Side-chain changes in a minibinder against a YCII-related domain

A binder at this site has to cover exposed nonpolar side chains while accommodating the negatively charged glutamates scattered among them. Burying nonpolar surface is generally favorable, but taking a carboxylate out of water is costly unless it gains a polar partner. The target is a YCII-related domain-containing protein from Actinomycetes, possibly a single domain of it, and the site spans helices and neighboring strands.

Target sequence: MPQYAFLIYEKEIPVEDIPPEVMEANLAAPEKIEAMGARIVSEYPMQPGSTATTLQKGGAITDGPFIEGKETVAGVFVVECRDLDQAIAIGKLLPIMDGGIEIRPLHEM

The binder has 64 residues and meets the target with two helices.

Starting binder sequence: PSPQATLLITYLENIIEKAERGEDPDEVRGVAEYFVKPLKLFEANNRKRRARHAELGLPPPNVL

A model of the two together, with the target as the first chain:
């Protein structure tokens, strides 16, 4: 089965401001993904974008994420599933507050 | 830790910080009580995943 990367982009908000339905959806998602017959290959939650360090062309080093903006990569995970249609259905299990989820197929090995 | 465990830990740390700052005890308790349902859901979903992995002959899932 093909593998898809899910790049999670979110604005940093206080955890106490996360709506309960959003919290519950995130907590339930791994079980629902597996119940669809997909396999969670890896999960890499990331510290806030403020902890990022960027190496620029020409050797400059800057604080913060490479792409300027309020939404930064909050995490990356990889799922093995049947096709892009299933990957989209998986992504729809994850709530989107102020950001988005980029789904990208991995090169097959 | 898993993204779910990371989220829950971050929330608990926030509750502790509010208490350390001397925020109103009733407000701190309200935030903590709000978190009980997510924790129960996390535990229940982890049980389902562990059971599924055992039925399929897979290693236990990484839930923490």
């Amino acid at each position: 089965m093909p593998q898809y990367a899910f790049l999670i982009y979110e604005k940093e908000i206080p955890v106490e401001d996360i709506p309960p339905e959003v919290m519950e959806a995130n907590l339930a998602a791994p079980e629902k993904i597996e119940a669809m017959g997909a396999r969670i290959v890896s999960e890499y939650p990331m510290q806030p974008g403020s902890t990022a360090t960027t190496l620029q062309k020409g050797g400059a080093i800057t604080d913060g994420p490479f792409i300027e903006g309020k939404e930064t990569v909050a995490g990356v995970f990889v799922v093995e599933c049947r096709d892009l249609d299933q990957a989209i259905a998986i992504g729809k299990l994850l709530p989107i507050m102020d950001g988005g989820i980029e789904i990208r197929p991995l090169h097959e090995m | 830790p898993s993204p779910q465990a990371t989220l829950l830990i971050t929330y608990l740390e926030n509750i502790i910080e509010k208490a350390e700052r001397g925020e109103d005890p009733d407000e701190v308790r309200g935030v903590a009580e709000y978190f009980v349902k997510p924790l129960k859901l996390f535990e229940a979903n982890n049980r389902k995943r562990r059971a599924r992995h055992a039925e399929l002959g897979l290693p236990p899932p990484n839930v923490l």

All structures and binding effects are computed rather than measured, and may be mistaken. Each trial is compared with the parent, meaning the best design up to that point, and all changes are made in the binder.

Trial 1. R49P is predicted to impair binding severely. In the parent, R49 of helix 2 lies against target P30, E31 and E34 and forms a salt bridge with E34. Proline offers neither the reach nor the charge, and it lacks the backbone NH that a helix needs for hydrogen bonding. Either defect could explain why the variant cannot be placed reliably on the target.

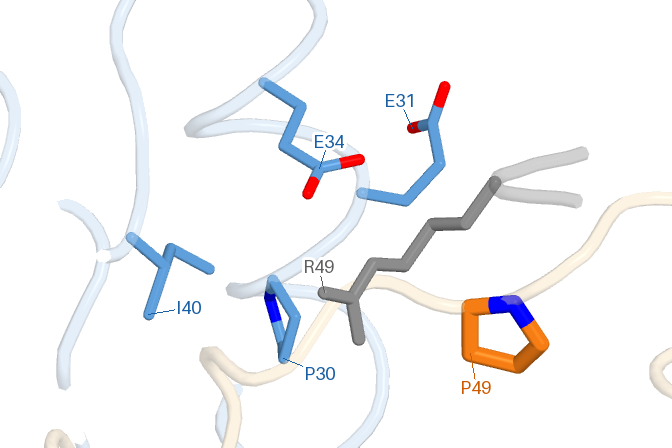
R49P laid onto the parent's pose, with the old side chain in gray, the new one in orange and target P30, E31, E34 and I40 in blue. Here and below, any dashes link polar atoms that lie close in one sampled model; only those that persist from model to model count as bonds in the text.

Trial 2. The Q4E variant is expected to be a weaker binder. Q4, early in helix 1, hydrogen-bonds to the backbone of target N26 and rests against L27 and P30. Glutamate has nearly the same shape but cannot donate a hydrogen bond, and it brings negative charge to an acidic surface. These differences probably account for the variant's uncertain placement.

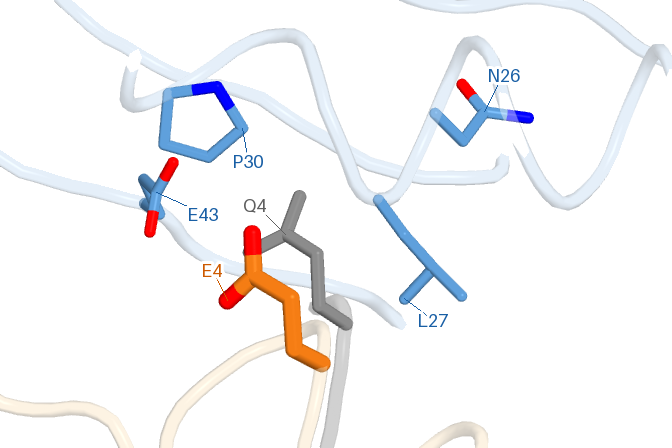
Q4E beside target N26, L27, P30 and E43.

Trial 3. With P38V, predicted affinity falls sharply. The parent's P38, in helix 2, contacts target M23, whereas the variant has no well-defined bound arrangement. Removing a proline from a helix might seem helpful, but valine branches next to the backbone and may fit poorly in this space.

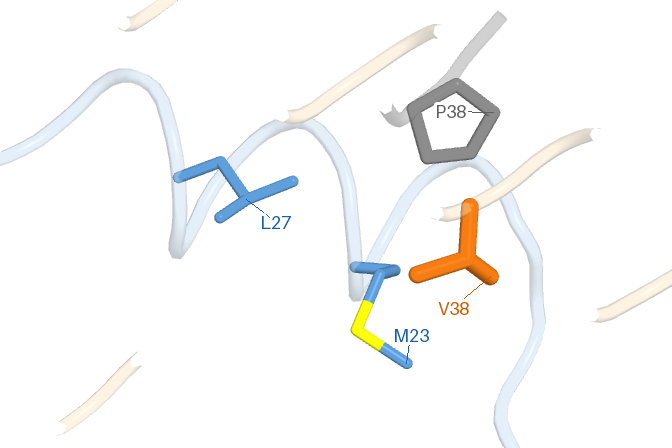
P38V with target M23 and L27.

Trial 4. L41P is predicted to be highly damaging. L41 in helix 2 lies against target E24 and L27, and no dependable complex emerges with proline in its place. The change probably removes useful nonpolar surface and distorts the helix that presents the neighboring interface residues.

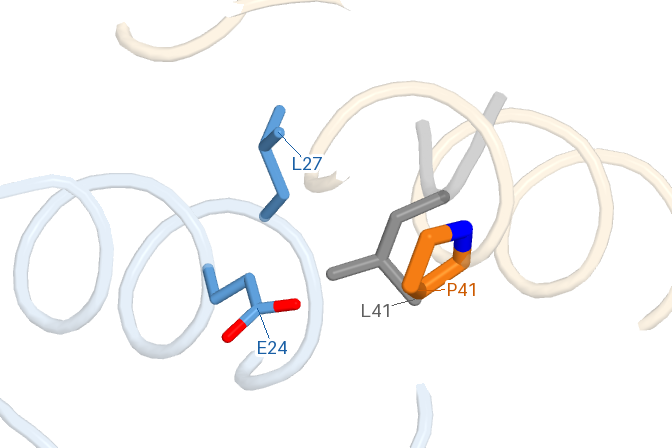
L41P near target E24 and L27.

Trial 5. Together, N14P and F42V are expected to give a much weaker binder. N14 in helix 1 touches target V15 and hydrogen-bonds to E16, while F42 in helix 2 covers target L27. The variant's binding geometry is unresolved. Proline may disrupt helix 1 and valine may be too short to cover the leucine, but their effects cannot be separated here.

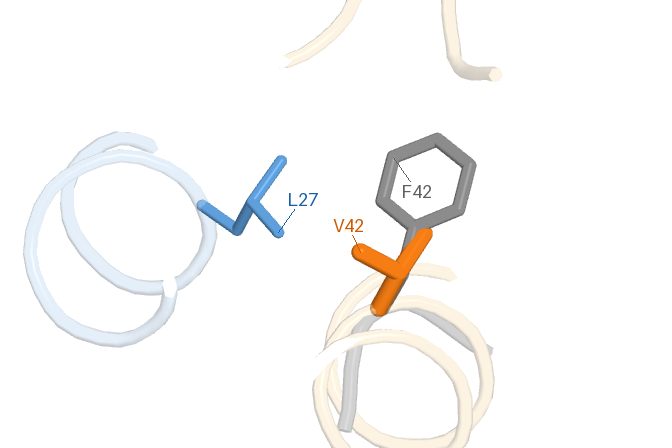
F42V next to target L27.

Trial 6. Predicted affinity falls steeply with K48T and H53W. Both positions lie late in helix 2, where K48 runs alongside target E31 and H53 touches and hydrogen-bonds to target E34. Threonine removes a positive charge near these glutamates, and tryptophan may be too bulky to take over from histidine. Either or both could leave the variant without a settled position.

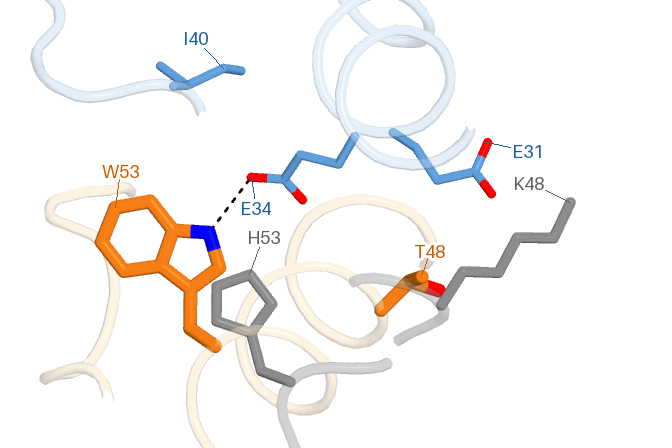
H53W and K48T with target E31, E34 and I40.

Trial 7. V31M is predicted to improve binding. V31 in helix 2 makes no persistent contact with the target, and the longer methionine only grazes target E16. Elsewhere, binder K37 stops resting against target E24, and binder N45 loses its hydrogen bond to the backbone of target L27. These contacts do not explain the gain, although methionine's greater preference for helices may contribute. V31M is carried forward.

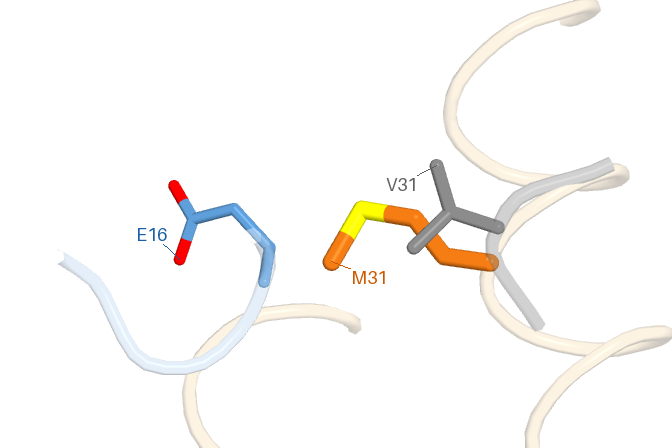
V31M and target E16.

Trial 8. The pair Q4R and R49K is predicted to be very damaging. In the parent, Q4 bonds to the backbone of target N26 and R49 pairs with target E34; the variant's contacts cannot be assigned with confidence. Arginine may be too long for the first role, and lysine lacks the broad guanidinium group used in the second. Extra positive charge is apparently not enough, even at an acidic site.

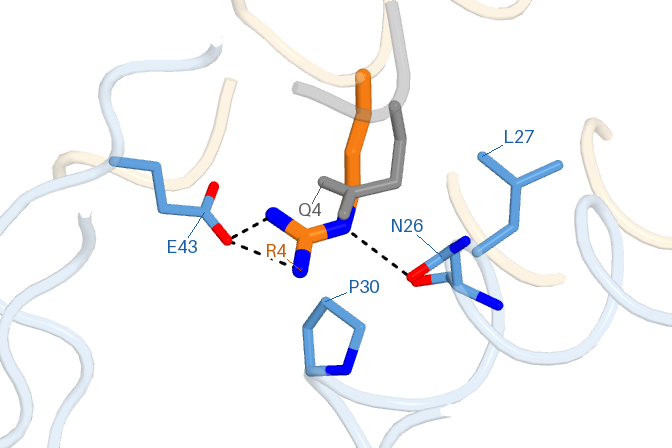
Q4R among target N26, L27, P30 and E43.

Trial 9. R52F is expected to make a far weaker binder. R52 in helix 2 forms a salt bridge with target E31 and extends over E34 and A35. Phenylalanine would put a rigid, uncharged ring beside the carboxylates, a likely reason that no reliable bound structure is obtained.

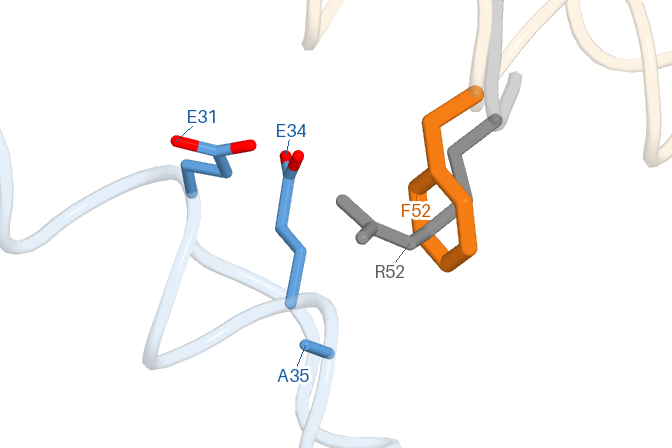
R52F beside target E31, E34 and A35.

Trial 10. R49V is predicted to impair binding greatly. Valine cannot reproduce the arginine's salt bridge with target E34 or, presumably, its reach across P30 and E31, and the variant's position is uncertain. Since valine retains a backbone NH, this suggests that losing the arginine side chain is costly even without the disruption of a proline.

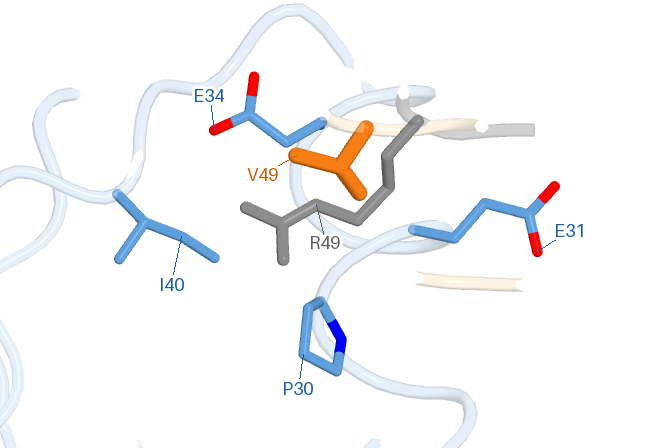
R49V with target P30, E31, E34 and I40.

Trial 11. When Q4L is combined with H53K, predicted affinity falls a long way. Leucine cannot make the glutamine's hydrogen bond to the backbone of target N26. Lysine could in principle pair with target E34, but may not match the histidine's geometry there. The complex is too poorly defined to show either contact, and neither change can be blamed alone.

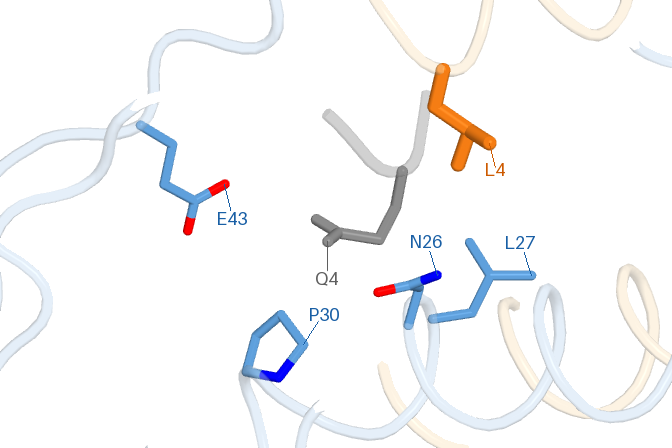
Q4L near target N26, L27, P30 and E43.

Trial 12. P3F is predicted to be advantageous. At the start of helix 1, proline contacts only target E43 and P45. Phenylalanine keeps these, extends to Y44, G75, V76 and F77 on the target's strands, and adds a backbone hydrogen bond to E43. Binder M31 also settles against target E16. The gain plausibly comes from the ring covering a largely nonpolar patch beyond proline's reach. The parent now carries P3F and V31M.

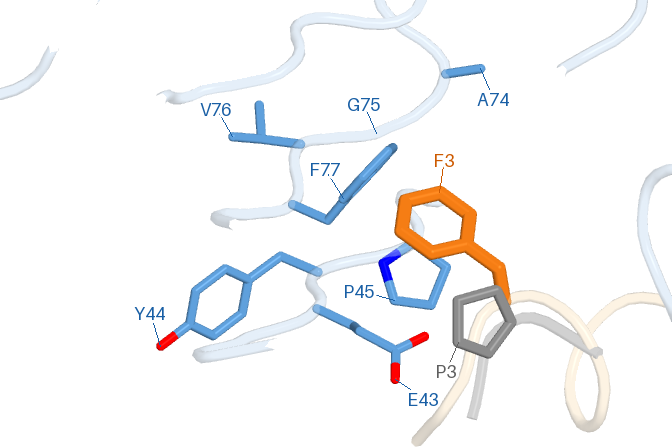
P3F with target E43, Y44, P45, A74, G75, V76 and F77.

Trial 13. Y34F and N45V, both in helix 2, are predicted to be tolerated, with binding about unchanged. F34 retains the tyrosine's contact with target P20, suggesting that the hydroxyl is dispensable. V45 still touches target A28 but no longer E31. Binder N14 gains contact with target V15, while binder L7 and M31 lose target N26 and E16, respectively, and binder R52 loses its salt bridge to target E31. The pair is not retained.

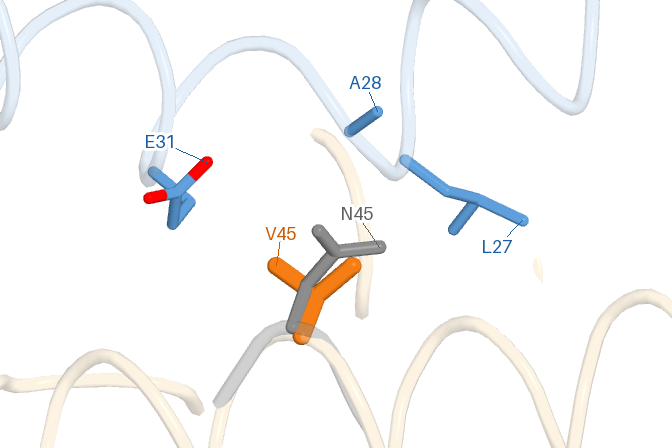
N45V alongside target L27, A28 and E31.

Trial 14. A variant with P1K and Q4H is expected to be a much weaker binder. P1, in the binder's terminal loop, only brushes target E43 and P45, whereas Q4 bonds to the backbone of target N26. No trustworthy arrangement is found for the variant. A histidine ring that cannot mimic the glutamine amide would fit the earlier results at position 4, but P1K may also contribute.

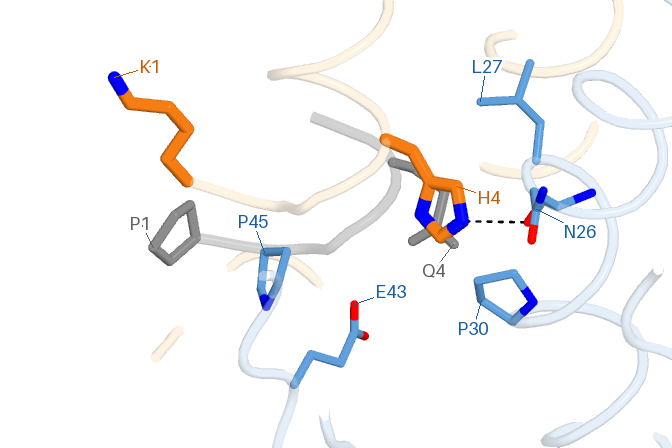
Q4H and P1K with target N26, L27, P30, E43 and P45.

Trial 15. Predicted affinity falls with R52H. The shorter, mostly neutral histidine gives up the salt bridge to target E31 and the contact with A35, and scarcely reaches E34. Binder N14 gains contact with target V15 and binder N45 regains its bond to the backbone of target L27, apparently without compensating. Like R52F, this points to a need for length and positive charge.

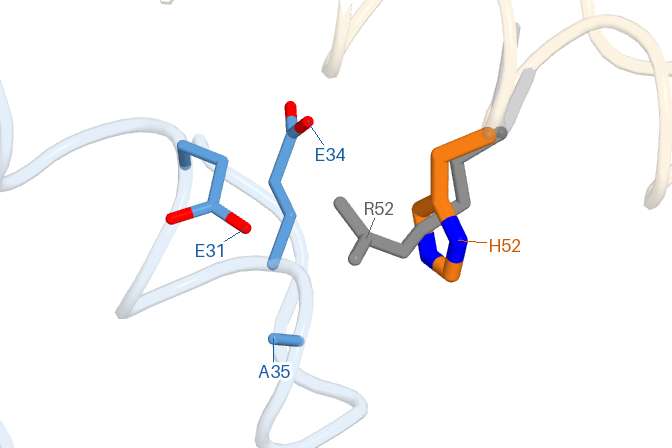
R52H near target E31, E34 and A35.

Trial 16. L8E is predicted to be severely damaging. L8 in helix 1 meets target L27, which the binder's Q4 and F42 also approach. Glutamate would probably have to shed water to sit against this leucine, which offers nothing to offset its charge, and the variant finds no clear binding position.

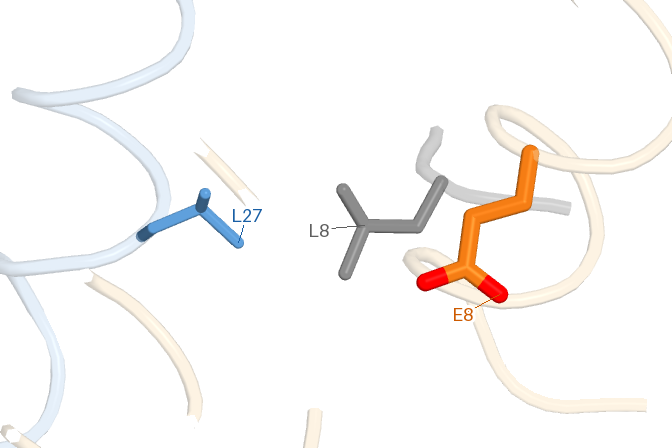
L8E beside target L27.

Trial 17. With N14V and P38A, predicted affinity rises. Position 14 trades a hydrogen bond to target E16 for nonpolar contact with V15. A38 loses the proline's contact with target M23 and only skims L27, while binder Y34 now reaches target M23. Valine may suit its nonpolar neighbor, and the small, helix-favoring alanine may fit at position 38 where valine did not, but neither change is tested alone. Both pass into the parent.

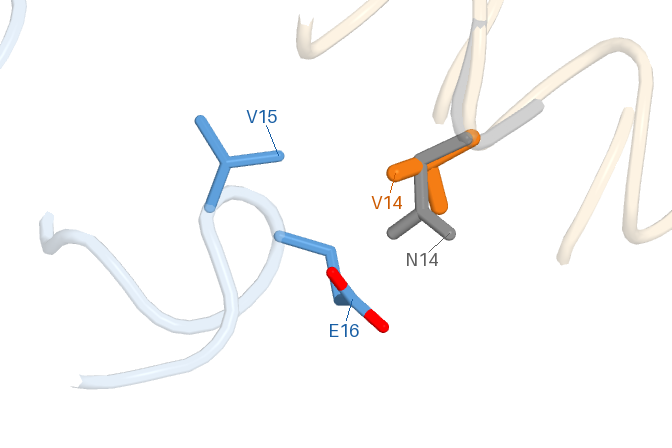
N14V with target V15 and E16.

Trial 18. T10Q leaves predicted affinity essentially unchanged. Glutamine at this helix 1 position rests on target V15, as threonine does. Binder V14 shifts from target V15 to E16, and binder K18 loses its contact and salt bridge with E16. The rearrangement brings no evident net benefit, and the parent keeps T10.

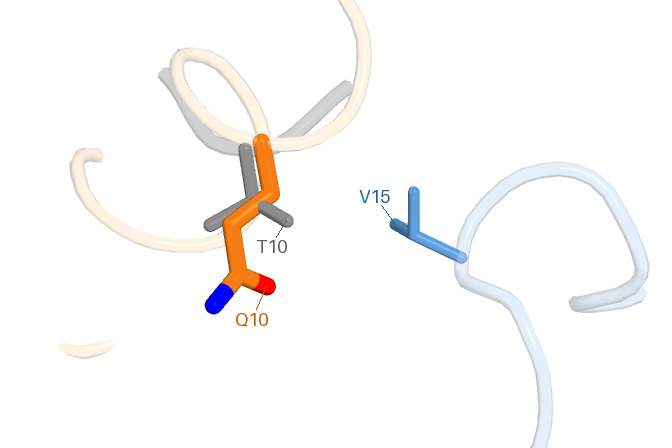
T10Q next to target V15.

The best design overall is that of trial 17, which carries P3F, N14V, V31M and P38A. It is expected to be a far stronger binder than the starting design, and its interface is modelled with confidence.

Final binder sequence: PSFQATLLITYLEVIIEKAERGEDPDEVRGMAEYFVKALKLFEANNRKRRARHAELGLPPPNVL

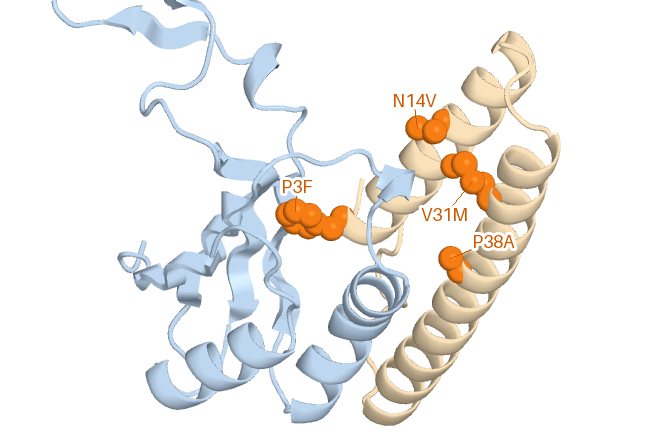
The whole final complex, with the target in pale blue, the binder in pale orange and side chains that differ from the start as orange spheres.

Against this target, the predictions favor nonpolar coverage flanked by well-placed partners for the glutamates. On binder helix 1, they favor an aromatic ring at position 3 for the target's strands, glutamine at 4 for the backbone of target N26, and leucine at 8 for target L27. Binder T10, Y11 and V14 gather around target V15, and binder K18 pairs with target E16, although that bridge appears dispensable. On helix 2, the preferred design has methionine at 31, a small residue at 38, and large nonpolar side chains at 41 and 42 against target E24 and L27. Arginines at 49 and 52 are favored for target E34 and E31, with binder K48 and H53 alongside. The evidence for positions 14, 42, 48 and 53, and for alanine at 38, comes only from paired changes.

Binder positions 10, 34 and 45 appear to allow some variation. The predictions argue against introducing proline at 41 or 49, glutamate at 4 or 8, or valine at 38, and against replacing the glutamine at 4 or the arginines at 49 and 52.